User: The target is a eukaryotic Armadillo/beta-catenin repeat family protein: MGDNLMQQSVSLLQVKDPLFKRMGASRLARFAIDDERRMKIVEIGGAQHLLNMLESARDDRTRKEALKALFAISKSGQDSNLSAN

The starting nanobody, numbered sequentially along its chain, is: QVQLVESGGRLVQTGGSLRLSCAASGDLSGVLLMGWFRQAPGKEREFVAAIRWSTGSTYYADSVAGRFTISRDNAKNTVALQMNSLKPEDTAIYYCAALDDSGGVSLKLYWGQGTQVTVSS

Co-folded model of the target and the binder:
């Protein structure tokens, strides 16, 4: 059930219109509620599609959404407690 | 594991230039992206510039495009931020960040301690 919605969100990152890319990135960030979900998003290619979104972005809003999602699906390497922002 | 140490922050006058440096150490084999963020007092941490490790492609916030240049020295595992035409609104703590991929299983985010840049009018 949740995997289907994650796959749909990753698919939105691949659509040409930046509005849909931002929607997909925002949904992935919200799905990233624990380590299992974060790892699943990475497993299905979410990190690479978000990096591609960042590379193709032509505006700050789209770059910001890609970066926010990348941070949300990542875990702190130094045990940071700021990930909840 | 990745360690990041920023250096080069100081007081400069409006219109001046400054070069920040970030020394990266540890296991860098999985690094996907390195970049700079900044945080002014009372504001949220904001993106400044990044470089994609595999391609060398660079990306900038609109507010710094044309004034700042991010670069990588592969031989020294160092990322630099050349800041030209500085304005008082560039005043902030500048943080180096690295996004690391543990073999496609998980994504780790590392931060440096920050270096203070102050631009006086």
């Amino acid at each position: 059930m949740g995997d289907n919605l994650m796959q749909q969100s990753v698919s939105l990152l691949q659509v040409k219109d930046p509005l849909f890319k931002r929607m997909g990135a925002s949904r992935l960030a919200r799905f990233a509620i624990d380590d299992e979900r974060r790892m699943k998003i990475v497993e299905i290619g979410g990190a690479q599609h978000l990096l591609n979104m960042l590379e193709s972005a032509r505006d700050d809003r789209t770059r910001k959404e890609a970066l926010k999602a990348l941070f949300a699906i990542s875990k702190s390497g130094q045990d940071s407690n700021l990930s909840a922002n | 594991q990745v360690q990041l140490v920023e250096s080069g922050g100081r007081l400069v006058q409006t219109g001046g230039s400054l070069r920040l440096s970030c020394a990266a150490s540890g296991d860098l084999s999985g690094v996907l992206l390195m970049g700079w963020f900044r945080q002014a007092p009372g504001k949220e941490r904001e993106f400044v510039a990044a470089i994609r490790w595999s391609t060398g492609s660079t990306y900038y916030a609109d507010s710094v495009a044309g004034r700042f240049t991010i670069s990588r020295d592969n031989a020294k595992n160092t990322v630099a931020l050349q800041m030209n035409s500085l304005k008082p609104e560039d005043t902030a703590i500048y943080y180096c960040a690295a996004l690391d991929d543990s073999g496609g299983v998980s994504l780790k985010l590392y931060w440096g301690q920050g270096t203070q840049v102050t631009v006086s009018s």

All structures and binding effects here are computed predictions, not experimental results.

What does tyrosine in place of the binder's Ser106 do?

Expert: It is expected to hurt. In CDR3, serine only grazes target Met39 and Val42, whereas tyrosine rests against Met39 and Lys75. Elsewhere a salt bridge forms, but hydrogen bonds to target Gln48 and Arg63 disappear, which may outweigh the gains. The starting design remains the template.

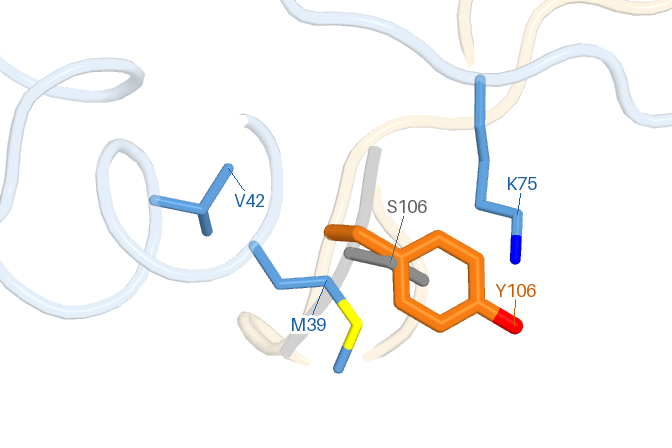
Tyrosine (orange) in place of Ser106 (gray), with target Met39, Val42 and Lys75 (blue). In every panel, a dashed line is a polar contact in that particular model; the description keeps to bonds found in a majority of the models.

User: What about alanine in place of Leu33 with phenylalanine in place of Leu99?

Expert: This candidate is predicted to bind much more weakly, with no reliable pose. The leucines cover target Leu51, Leu54 and Leu70. Shrinking one and enlarging the other may spoil that hydrophobic fit, though their effects cannot be separated.

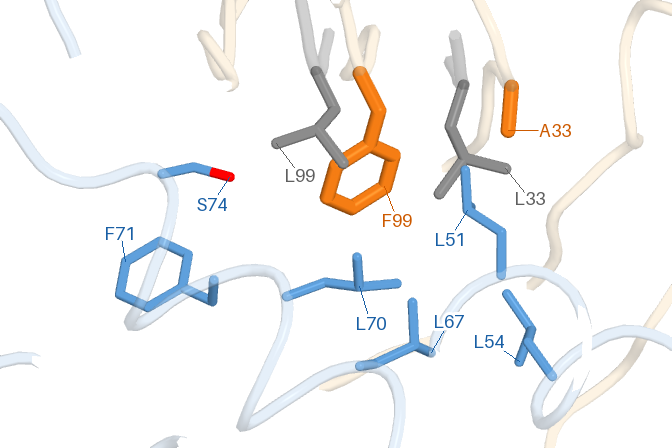
Alanine in place of Leu33 and phenylalanine in place of Leu99, with target Leu51, Leu54 and Leu70.

User: And tryptophan in place of Val105?

Expert: Weaker binding is predicted. Like valine, the large CDR3 ring only brushes target Met39 and Val42, now also skimming Glu43. The bulk appears to buy little, and binder Arg52 loses its hydrogen bond to target Gln48.

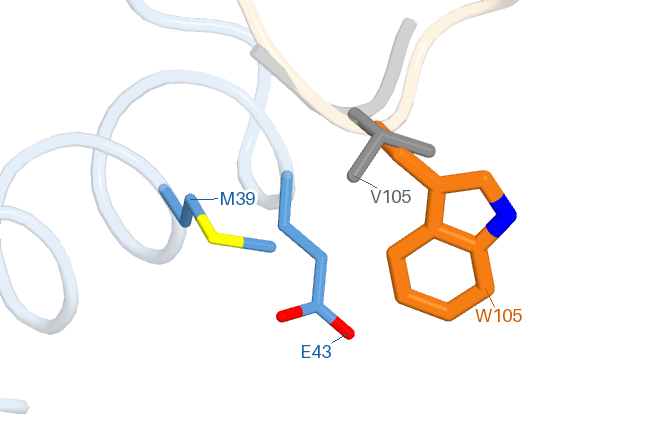
Tryptophan in place of Val105, with target Met39 and Glu43.

User: How does lysine in place of Tyr59 fare?

Expert: It is predicted to bind more tightly and becomes the template. The CDR2 tyrosine lies against target Leu54 and Glu55. Lysine keeps the Glu55 contact and hydrogen-bonds to the backbones of Glu55 and Ala57, while binder Ser57 also bonds to Glu55. A flexible, positive donor plausibly suits this acidic helix end.

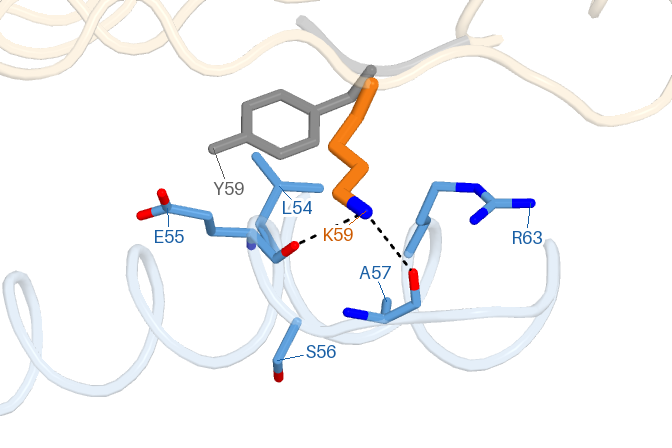
Lysine in place of Tyr59, with target Leu54, Glu55 and Ala57.

User: What about tyrosine in place of Lys59, glutamate in place of Lys108 and aspartate in place of Leu109?

Expert: Together they are expected to hurt. Tyrosine gives up lysine's hydrogen bonds, undoing the previous gain. In CDR3, Glu108 makes only glancing contact, although Asp109 keeps its backbone bonds and adds a hydrogen bond to target Ser74. The reversal at 59 could explain the result, so the acids are not clearly at fault.

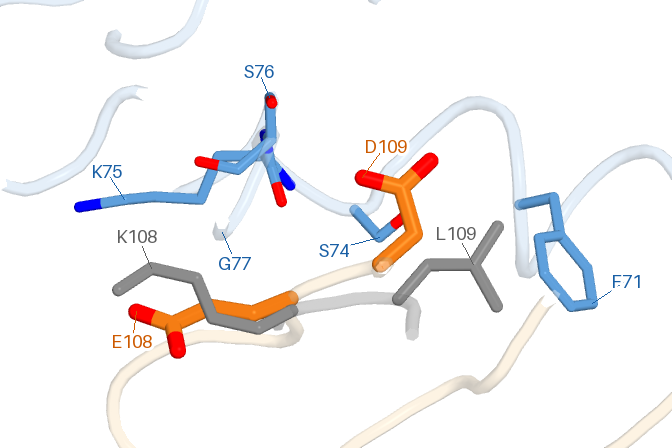
Glutamate in place of Lys108 and aspartate in place of Leu109, with target Phe71, Ser74, Lys75 and Gly77.

User: And tyrosine in place of Leu33 with glycine in place of Leu107?

Expert: Far weaker binding is predicted, and no dependable pose emerges. Binder Leu33 contacts target Leu51 and Leu54, while Leu107 nestles against target Ala47, Ile73 and Ser74. Tyrosine may crowd the first patch, and glycine leaves no side chain for the second. Either could be responsible.

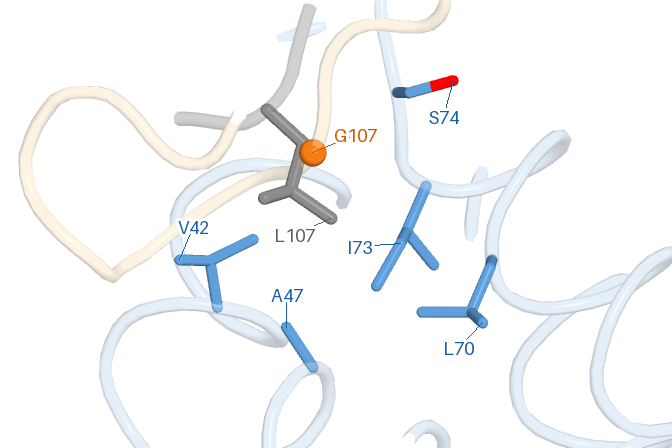
Glycine in place of Leu107, laid onto the template's pose, with target Ala47, Ile73 and Ser74.

User: What does glutamine in place of Arg52 do?

Expert: Predicted binding is about unchanged, so the template keeps arginine. This CDR2 residue forms a salt bridge with target Glu55 and hydrogen bonds to Gln48 and Asn52. Glutamine instead bonds to Glu55 and the Leu51 backbone, suggesting that the charge is dispensable.

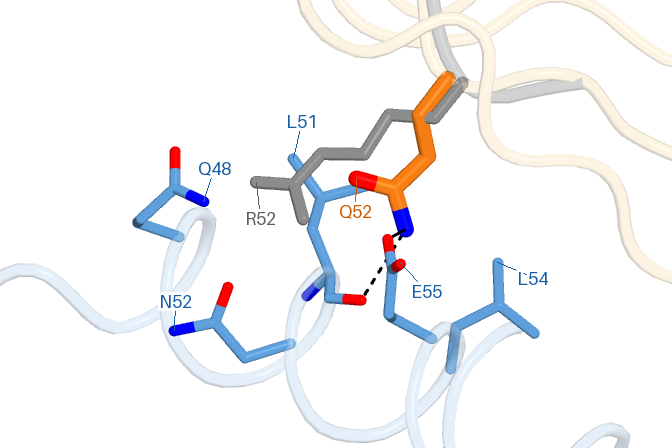
Glutamine in place of Arg52, with target Gln48, Leu51, Asn52 and Glu55.

User: How about leucine in place of Tyr110?

Expert: That is expected to hurt badly. The CDR3 tyrosine lies along target Gly77 and Gln78, while leucine finds no lasting contact. Binder Lys108 also loses target Gly77, and Trp111 loses its backbone hydrogen bond to Gln78. The ring may hold this whole stretch against the target loop.

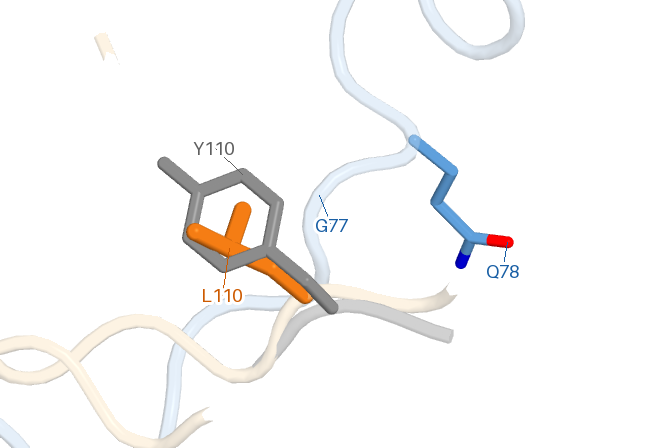
Leucine in place of Tyr110, with target Gly77 and Gln78.

User: And tyrosine in place of Lys108?

Expert: This replacement is expected to help and joins the template. Contact shifts from target Gly77 to Lys75, which also gains a hydrogen bond from binder Ser106, although Tyr110 loses touch with target Gln78. A neutral ring is probably a better neighbor for Lys75 than another positive charge.

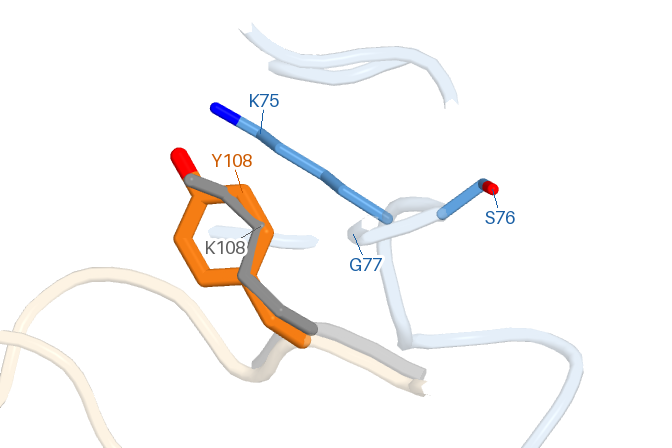
Tyrosine in place of Lys108, with target Lys75 and Gly77.

User: What about isoleucine in place of Leu107 with glutamine in place of Leu109?

Expert: The candidate is predicted to bind more tightly, and both carry forward. Isoleucine keeps target Ile73 and Ser74 and also reaches Val42 and Ala47. Glutamine stays against target Phe71, adding hydrogen bonds to its backbone and to Ser74. Fuller packing or the new bonds could account for the gain, but neither replacement is seen alone.

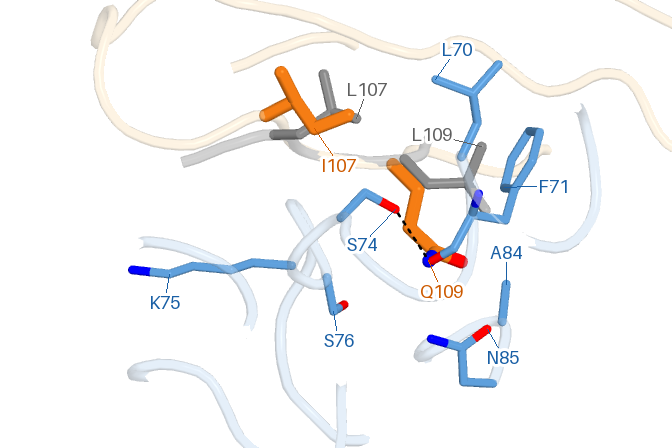
Isoleucine in place of Leu107 and glutamine in place of Leu109, with target Phe71, Ser74 and Lys75.

User: What happens with isoleucine in place of Arg52, tyrosine in place of Ser106 and leucine in place of Gln109?

Expert: Tighter binding is predicted, making this the template. Ile52 trades arginine's polar bonds for packing against target Leu54 and Glu55. Tyr106 loses serine's hydrogen bond to target Lys75 but spans Asp35, Met39 and Lys75. Leu109 drops glutamine's side-chain bonds and keeps the backbone pairing. Tyr106 alone is unfavorable in the starting design, so either its surroundings matter or the other replacements offset it.

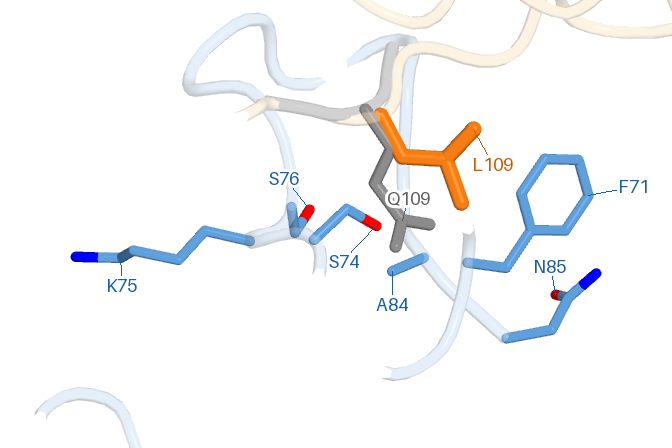
Leucine in place of Gln109, with target Phe71, Ser74 and Lys75.

User: And isoleucine in place of Leu99?

Expert: No real change in binding is expected, and leucine stays. Both CDR3 side chains touch target Leu70 and Phe71, so this hydrophobic patch seems to accept either branching pattern.

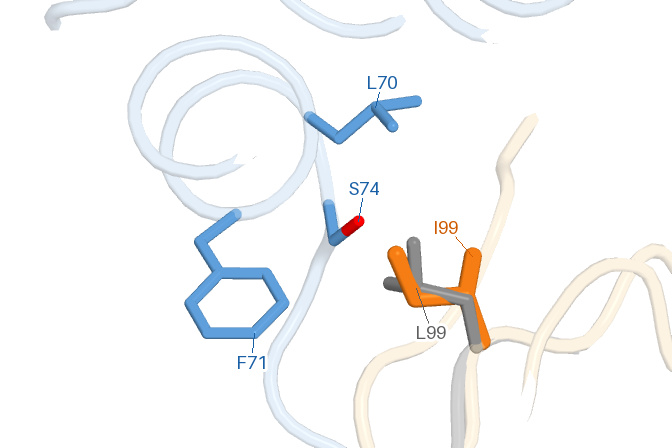
Isoleucine in place of Leu99, with target Leu70 and Phe71.

User: How about glutamate in place of Leu99, phenylalanine in place of Ile107 and leucine in place of Tyr110?

Expert: This candidate is predicted to bind far more weakly and cannot be placed with confidence. Leucine at 110 is already damaging alone and may suffice. A charge beside target Leu70 and Phe71, or a bulky ring between Val42 and Ile73, could add to the cost.

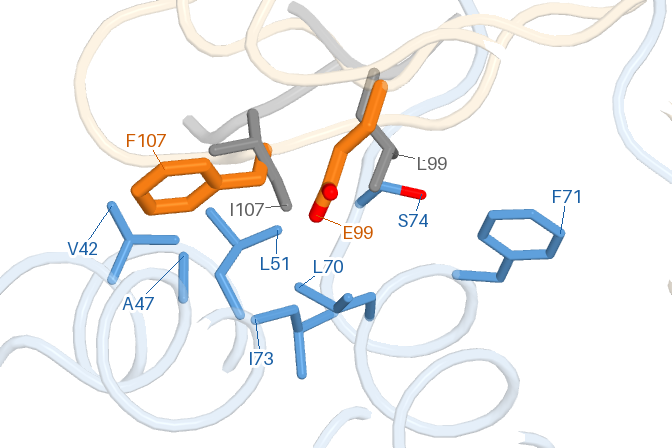
Glutamate in place of Leu99 and phenylalanine in place of Ile107, laid onto the template's pose, with target Val42, Leu70, Phe71 and Ile73.

User: What about serine in place of Ile107 with phenylalanine in place of Tyr110?

Expert: The pair is expected to hurt greatly, and the binder adopts a different pose. Residue 107 leaves target Val42, Ala47 and Ile73 for Lys64 and Lys68, while residue 110 loses Gly77 without finding a stable partner. Serine may be too small and polar to anchor the loop, though the missing tyrosine hydroxyl could also matter.

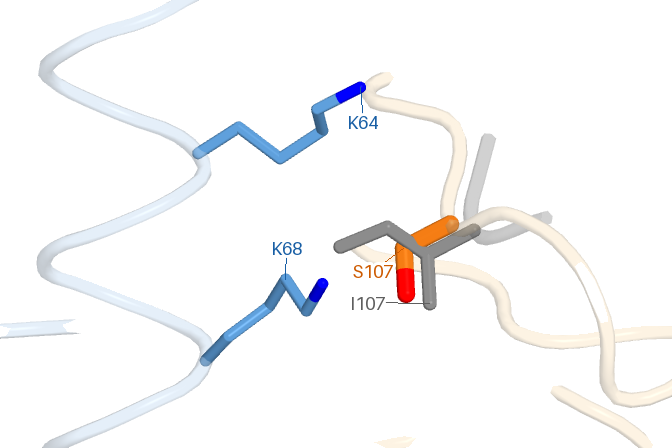
Serine in place of Ile107, with the template laid onto the new pose beside target Lys64 and Lys68.

User: And arginine in place of Thr55?

Expert: Predicted binding stays about level, so threonine remains. Both CDR2 residues lean on target Glu55, with arginine exchanging a hydrogen bond for a salt bridge. The cost of ordering a long side chain may cancel the added attraction.

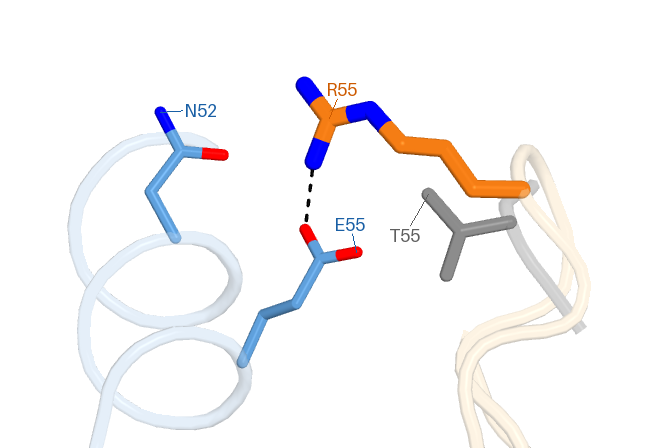
Arginine in place of Thr55, with target Asn52 and Glu55.

User: What about isoleucine in place of Thr55, glutamine in place of Leu99 and arginine in place of Tyr110?

Expert: Much weaker binding is expected, with no trustworthy pose. Isoleucine cannot make threonine's hydrogen bond to target Glu55, glutamine would bring polarity to Leu70 and Phe71, and arginine removes the ring beside Gly77. Each is a plausible cost, but none is isolated.

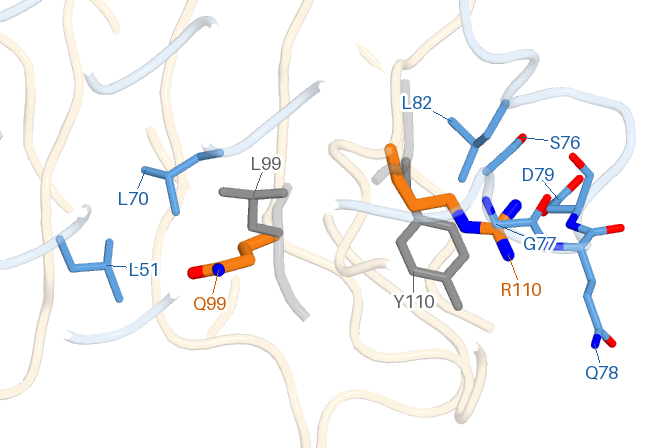
Glutamine in place of Leu99 and arginine in place of Tyr110, laid onto the template's pose, with target Leu70, Gly77 and Gln78.

User: Which design comes out best overall?

Expert: The best is the current template: QVQLVESGGRLVQTGGSLRLSCAASGDLSGVLLMGWFRQAPGKEREFVAAIIWSTGSTKYADSVAGRFTISRDNAKNTVALQMNSLKPEDTAIYYCAALDDSGGVYIYLYWGQGTQVTVSS

It is predicted to bind far more tightly than the start, with a confidently modelled interface. It carries isoleucine in place of Arg52, lysine in place of Tyr59, tyrosine in place of Ser106, isoleucine in place of Leu107 and tyrosine in place of Lys108.

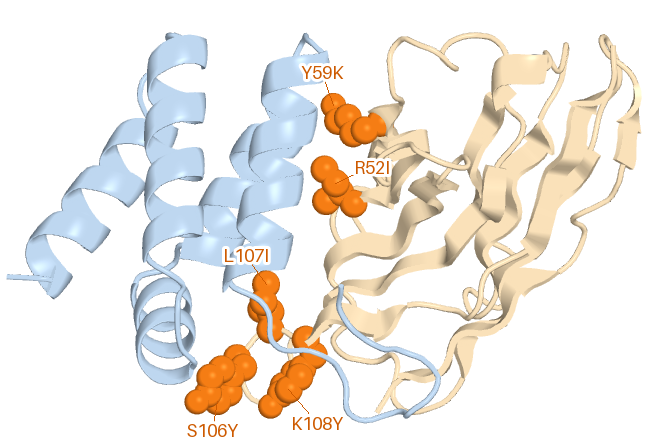
The final complex, with the target pale blue, the binder pale orange and side chains that differ from the start as orange spheres.

User: What does this target want from a binder?

Expert: The predictions favor hydrophobic cover for its helices. Binder Ile107 fits against target Val42, Ala47 and Ile73, and leucine or isoleucine at 99 meets Leu70 and Phe71. The binder's framework adds Phe37 and Trp111 around target Phe71, and Phe47 against Leu67.

Along the target loop, they favor backbone hydrogen bonds from binder positions 107 and 109 to Lys75, and from 109 to Gly77, with tyrosines at 108 and 110. Around target Glu55, they favor lysine at binder position 59, while positive charge at 52 or 55 offers no clear advantage.

They argue against leucine at 110 and tryptophan at 105. Less certainly, because these occur only in combinations, they also discourage large size changes at 33, polar or aromatic residues at 99, and tiny or aromatic residues at 107.